Engineer: The target is kinesin light chain from Pleosporales, possibly a single domain of it: MALLILQVLEGQKKELGVQHPDTLTSLNNLAVVLQDQEKYDEAEELHRKALKGSEEELGMQHPDTLQSVKNLILVLQYQGKDVEVEKLKRRLLEVT

The starting nanobody, numbered sequentially, is: EVQLVESGGGLVQAGGSLRLSCVASGITISTDILAWYRQPPGNERDWVATIFGTLASYADSVKGRFTVSRDNAKNTLYLQMNSLEPEDTATYYCWDLDNNIWGQGTLVTVSS

Analyst: Every effect described here rests on a computed assessment of a predicted interface, so neither structures nor outcomes are measured.

Engineer: Is complex formation favoured or disfavoured by the binder mutations Asp32→Phe in CDR1 and Leu55→Val in CDR2?

Analyst: Strongly disfavoured, in the prediction. In the parent sequence, Asp32 only grazes target Lys49, while Leu55 rests against target Ala2, Leu3 and Leu34. The mutant has no reliable placement on the target. Valine may be too short for that hydrophobic patch, but either mutation could be responsible.

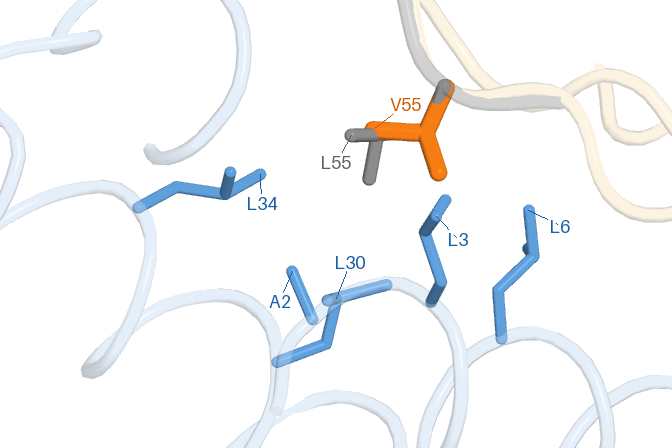
Leu55→Val overlaid on the parent pose, with the old side chain gray, the new one orange, and target Ala2, Leu3, Leu6 and Leu34 blue. The close-ups each come from a single predicted structure, whose polar contacts are dashed; the discussion ignores those that don't recur across predictions.

Engineer: Can you tell me whether Ala56→Lys in CDR2 improves or worsens binding?

Analyst: It is predicted to worsen it. Ala56 lies at the edge of contact with target Leu3 and Leu6, and with lysine the binding arrangement becomes uncertain. A long, charged side chain probably sits poorly beside those leucines.

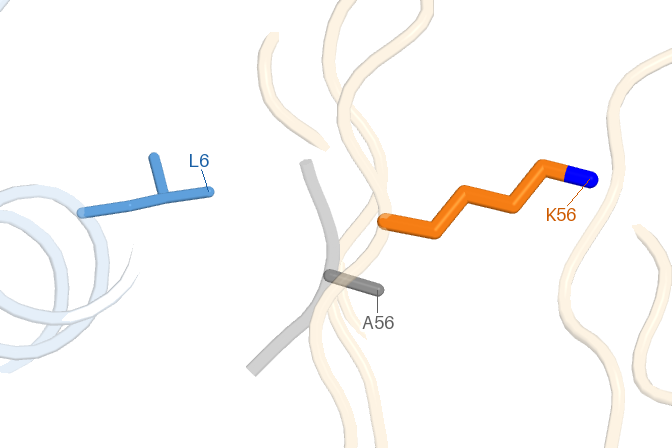
Ala56→Lys beside target Leu6.

Engineer: Evaluate the effect of Phe52→Val, also in CDR2, on affinity.

Analyst: Predicted affinity decreases sharply. The ring lies against target Glu42, Glu45 and Leu46, and the mutant yields no convincing complex. Valine presumably cannot span that stretch of helix.

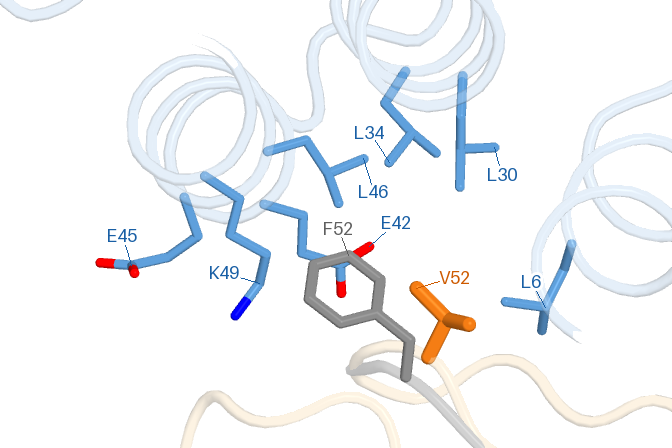
Phe52→Val overlaid on the parent pose, near target Glu42, Glu45 and Leu46.

Engineer: Does Trp95→Arg in CDR3 make this a better or a worse binder?

Analyst: A much worse binder, as modelled. Trp95 leans on target Lys13 and Lys14, whereas the mutant cannot be placed with confidence. Adding a positive charge beside two lysines is a likely cause.

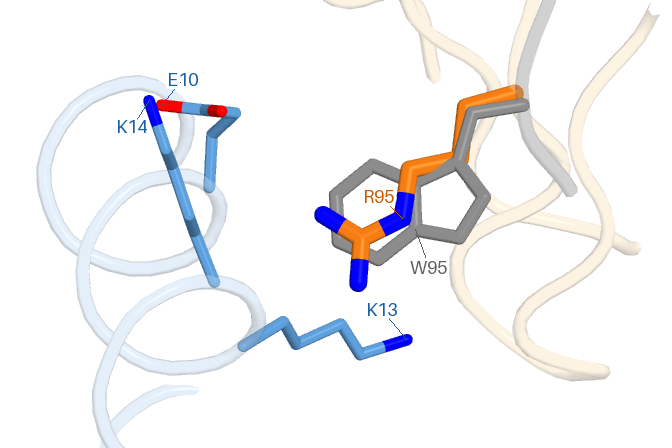
Trp95→Arg with target Glu10, Lys13 and Lys14.

Engineer: Would Trp95→Asp with Leu97→Trp, both in CDR3, tighten or loosen the grip on the target?

Analyst: Tighten it greatly, by prediction, so this mutant becomes the parent sequence. Asp95 trades packing against the two lysines for a salt bridge to target Lys13, although it sits near the like charge of target Glu10. Leu97 touches only target Glu10 and Lys13, while Trp97 also reaches Val18, Thr23 and Leu27 and hydrogen bonds to the Leu9 backbone. Binder Asp98 gives up its own bridge to Lys13. Charge pairing and broader burial may both help, but their shares cannot be separated here.

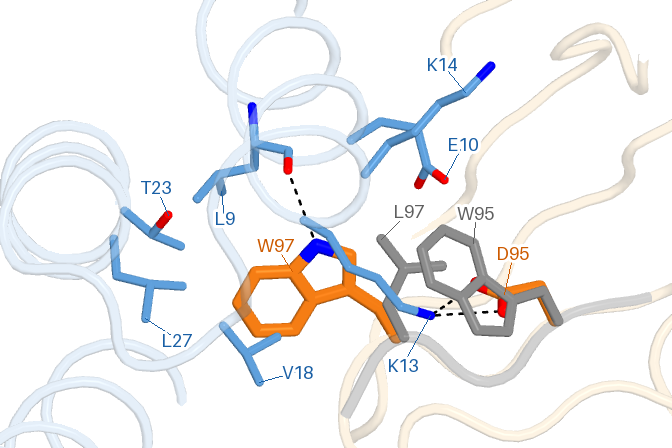
Trp95→Asp and Leu97→Trp with target Glu10, Lys13, Val18, Thr23 and Leu27.

Engineer: Is complex formation favoured or disfavoured by Phe52→Val together with Trp97→Tyr?

Analyst: Heavily disfavoured, computationally. No dependable pose remains. Both side chains shrink, one facing the target helix around Leu46 and the other the patch around Val18 and Leu27. Val52 alone is already very damaging in the starting nanobody, so tyrosine's part is unknown.

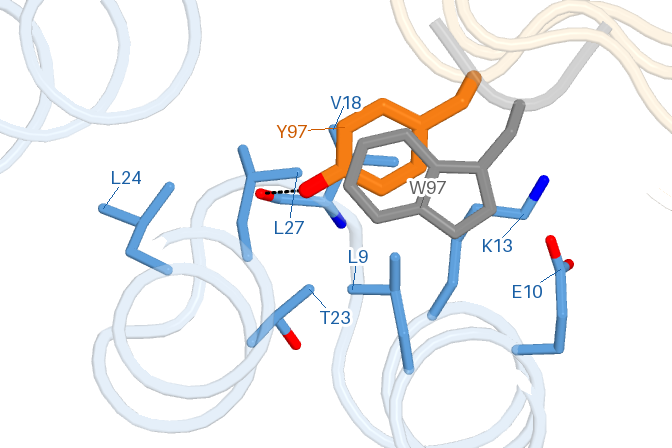
Trp97→Tyr with target Leu9, Lys13, Val18, Thr23 and Leu27.

Engineer: Does Asp96→Met in CDR3 improve or worsen binding?

Analyst: It improves predicted binding and joins the parent sequence. Asp96 scarcely meets target Lys13, whereas Met96 hydrogen bonds to it through the backbone. Binder Asp32 gains a salt bridge to target Lys49 and binder Phe52 reaches target Leu6, while binder Thr31 and Thr54 lose hydrogen bonds. Since the new bond at 96 uses the backbone, methionine may act by changing how the loop settles.

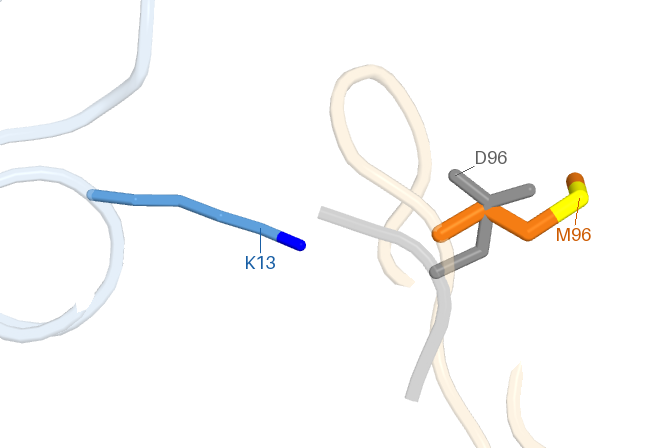
Asp96→Met beside target Lys13.

Engineer: Evaluate the effect of Asn100→Ser, further along CDR3.

Analyst: No discernible effect on computed affinity, so Asn100 stays. Neither residue makes lasting contact with the target. Binder Asp98 switches its salt bridge from target Lys52 to Lys49, apparently an even trade.

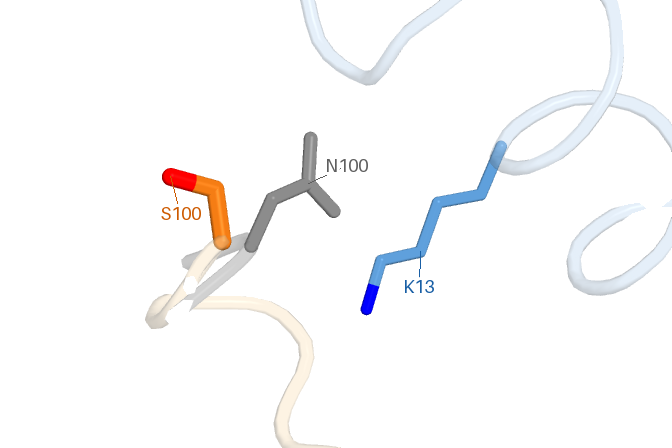
Asn100→Ser with target Lys13.

Engineer: Could you assess whether Trp97→His gives a better or a worse binder?

Analyst: A worse binder is expected. Histidine keeps target Lys13, Val18 and Leu27 but lets go of Leu9, Thr23 and Lys49, and the backbone hydrogen bond from binder Met96 disappears. This suggests that the patch needs the breadth of tryptophan's double ring.

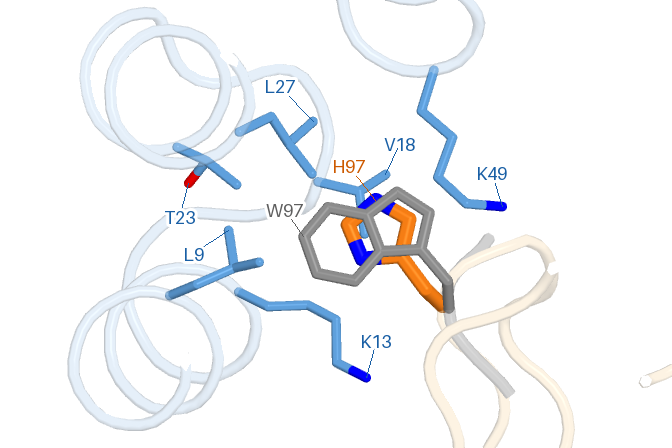
Trp97→His with target Leu9, Lys13, Val18, Thr23, Leu27 and Lys49.

Engineer: Would Leu55→Phe plus Ser57→Phe in CDR2 tighten or loosen the grip?

Analyst: Loosen it considerably, in the model. Phe55 keeps target Ala2 but exchanges Leu3 for Leu34. Phe57 replaces serine's hydrogen bond to target Gln7 with packing against Leu3, Leu6 and Gln7. Meanwhile, the binder's framework residues Tyr37 and Trp47 lose packing against target Glu10 and Gln7, respectively. The added bulk may prop the framework away from the helix.

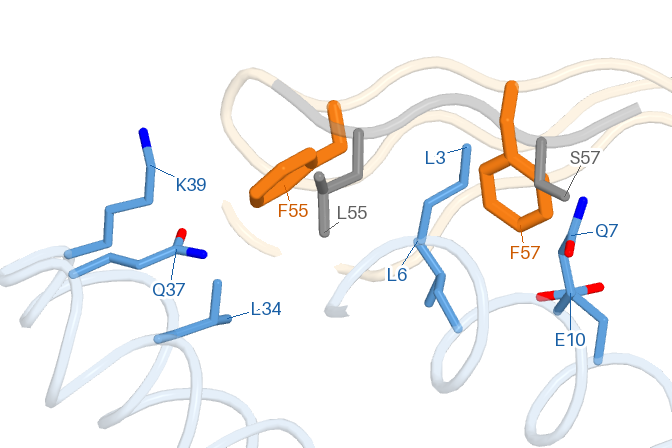
Leu55→Phe and Ser57→Phe with target Leu3, Leu6, Gln7 and Leu34.

Engineer: Is complex formation favoured or disfavoured by Phe52→Leu?

Analyst: Disfavoured, according to the prediction. Leucine still meets target Glu42 and Leu46 but touches Leu30 in place of Leu6, and the same two framework contacts drop out. Being hydrophobic seems insufficient at this position.

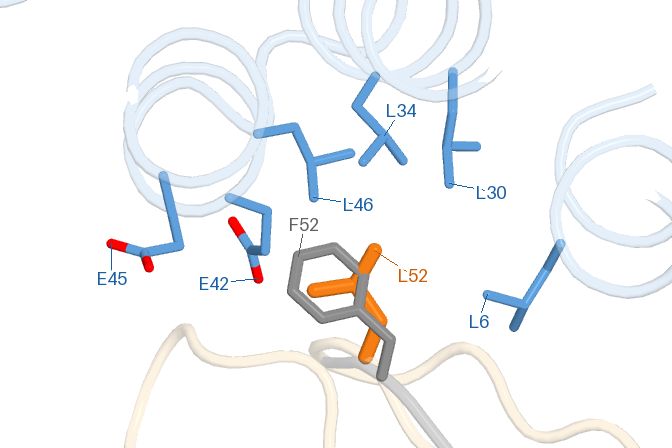
Phe52→Leu with target Leu6, Leu30, Glu42 and Leu46.

Engineer: Can you tell me whether Thr50→Ser in CDR2, with Asn99→Lys in CDR3, improves or worsens binding?

Analyst: The pair worsens modelled binding. Like threonine, Ser50 touches target Leu6 and hydrogen bonds to Glu10, and binder position 99 has no persistent contact either way. Binder Ile33, Tyr37 and Phe52 lose some packing, but the contacts at the mutated positions do not explain the result.

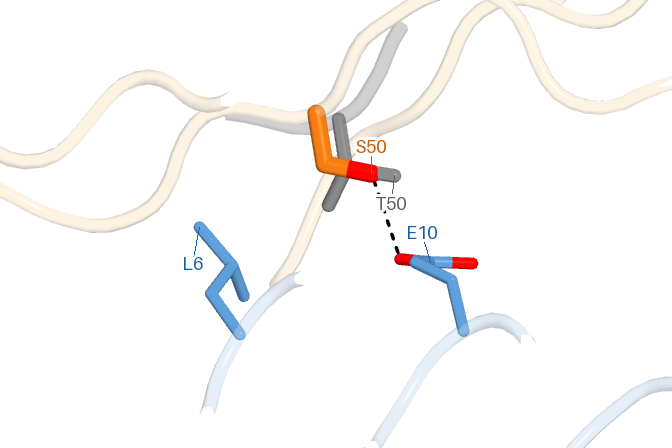
Thr50→Ser with target Leu6 and Glu10.

Engineer: Evaluate the effect of Thr50→Ile and Ser57→Met on affinity.

Analyst: Expected affinity decreases. Ile50 sits against target Leu6 and Glu10, and Met57 against Leu6 and Gln7, but the hydrogen bonds from these positions to Glu10 and Gln7 are gone. Covering a glutamate while removing its hydroxyl partner could be costly, though neither mutation is seen alone.

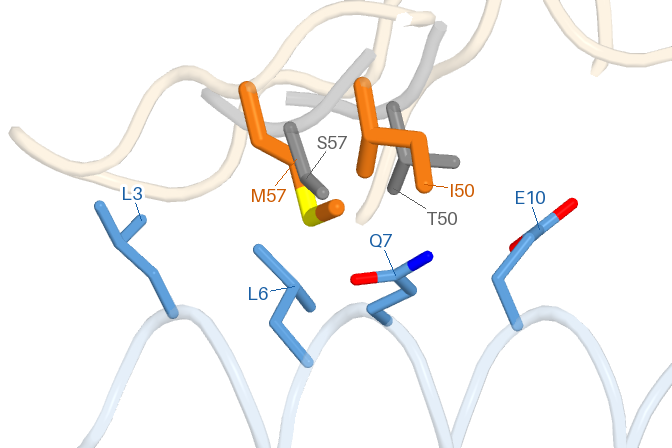
Thr50→Ile and Ser57→Met with target Leu3, Leu6, Gln7 and Glu10.

Engineer: Does Phe52→Met turn this into a better or a worse binder?

Analyst: A worse one, by prediction. Methionine reaches the same target residues, Leu6, Glu42 and Leu46, yet packing by binder Tyr37 and Trp47 thins again. Taken with valine and leucine, this points to a preference for a flat, rigid ring.

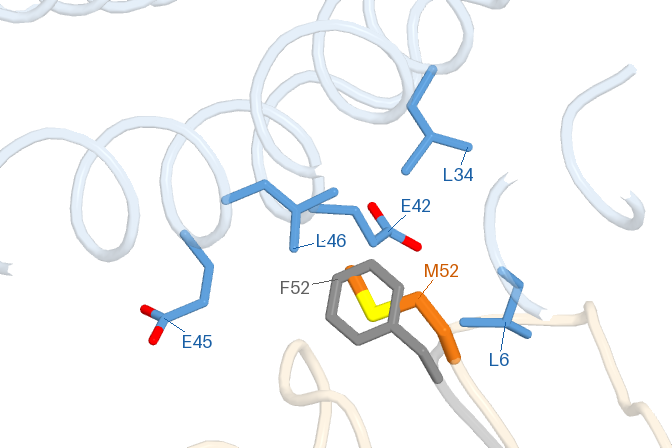
Phe52→Met with target Leu6, Glu42 and Leu46.

Engineer: Would Asp98→Glu in CDR3 tighten or loosen the grip?

Analyst: Likely neither, as modelled, so Asp98 stays. Both acids form a salt bridge with target Lys52 and lie near the like charge of Glu56. The extra length seems to leave that balance unchanged.

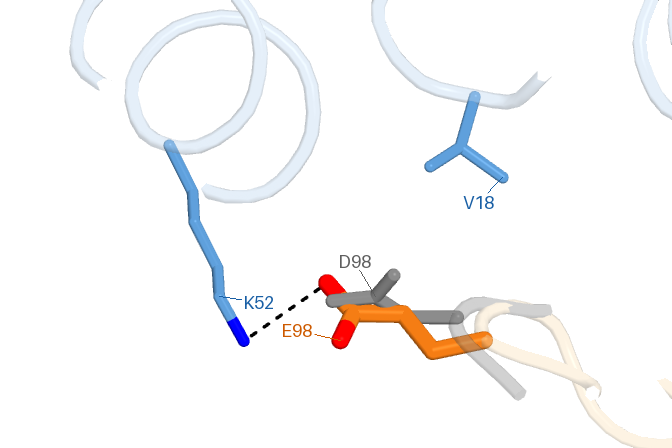
Asp98→Glu with target Val18 and Lys52.

Engineer: Is complex formation favoured or disfavoured by Ser57→Pro?

Analyst: Favoured in the prediction, and Pro57 enters the parent sequence. It gives up the hydrogen bond to target Gln7 and nestles against Leu3, Leu6 and Gln7, while binder Leu55 also gains Leu6. The compact ring plausibly adds nonpolar contact without displacing the framework, and it may stiffen the backbone.

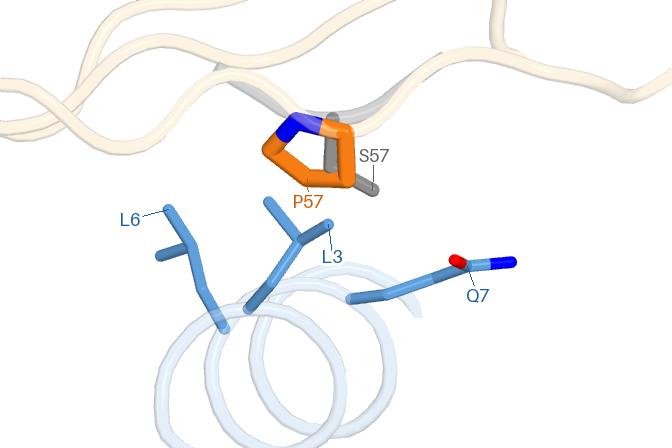
Ser57→Pro with target Leu3, Leu6 and Gln7.

Engineer: Does Pro57→Phe improve or worsen binding?

Analyst: It worsens computed binding. Phenylalanine keeps target Leu3 and Leu6 but exchanges Gln7 for Ala2. Binder Tyr37 loses its packing against target Glu10, although binder Glu44 gains a salt bridge to target Lys14. The larger ring appears to shift how the nanobody sits.

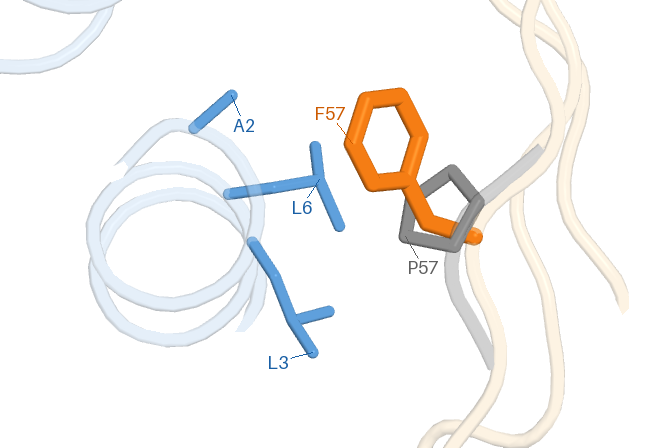
Pro57→Phe, with the parent overlaid on the mutant's pose, near target Ala2, Leu3 and Leu6.

Engineer: Evaluate the effect of Ile33→Leu in CDR1 combined with Asp98→Ile.

Analyst: Predicted affinity decreases steeply. In the parent sequence, Ile33 lies against target Leu46 and Lys49, and Asp98 touches target Val18 and pairs with Lys52. The mutant has no trustworthy pose. Losing the charge at 98, moving the side chain's branch at 33, or both could account for it.

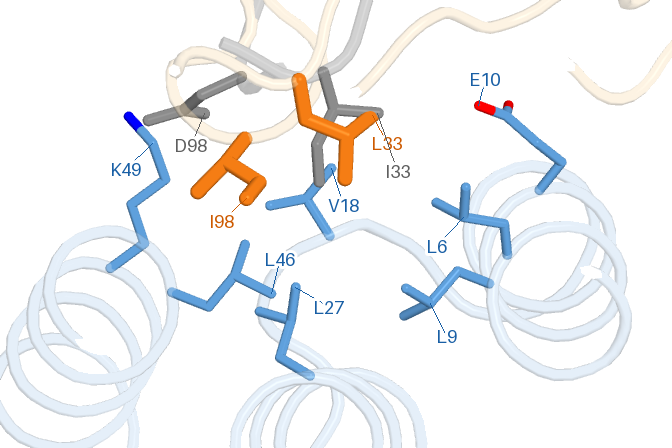
Ile33→Leu and Asp98→Ile with target Leu9, Val18, Leu46 and Lys49.

Engineer: Which design comes out best overall?

Analyst: The one carrying Ser57→Pro, Trp95→Asp, Asp96→Met and Leu97→Trp. Its interface is confidently modelled, and it is predicted to bind far better than the starting nanobody: EVQLVESGGGLVQAGGSLRLSCVASGITISTDILAWYRQPPGNERDWVATIFGTLAPYADSVKGRFTVSRDNAKNTLYLQMNSLEPEDTATYYCDMWDNNIWGQGTLVTVSS

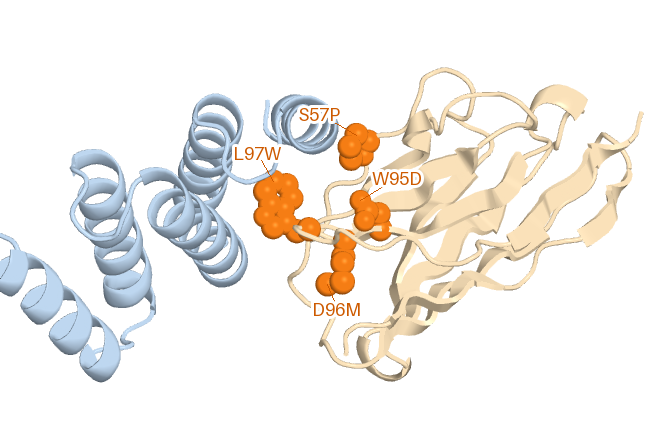
The whole final complex, with the target pale blue, the binder pale orange and the mutated side chains as orange spheres.

Engineer: What does this target want from a binder?

Analyst: The predictions favour two aromatic anchors. Binder Phe52 covers target Leu6, Leu34, Glu42 and Leu46, and binder Trp97 covers target Leu9, Lys13, Val18, Thr23, Leu27 and Lys49. Against target Leu3 and Leu6, they favour moderately sized nonpolar side chains, as in binder Leu55 and Pro57.

Around these, the preferred design pairs binder Asp32, Asp95 and Asp98 with target Lys49, Lys13 and Lys52, respectively, and glutamate does about as well at 98. It keeps the hydroxyls of binder Tyr37 and Thr50 for target Glu10, along with packing from binder Ile33 and Trp47. At binder position 96, methionine is preferred to aspartate, perhaps for loop shape.

The predictions argue against non-aromatic replacements at binder position 52, a smaller ring at 97, phenylalanine at 57, and positive charge at 56 or 95. More tentatively, because the evidence comes from double mutants, they discourage removing the hydroxyl at 50 or the acid at 98.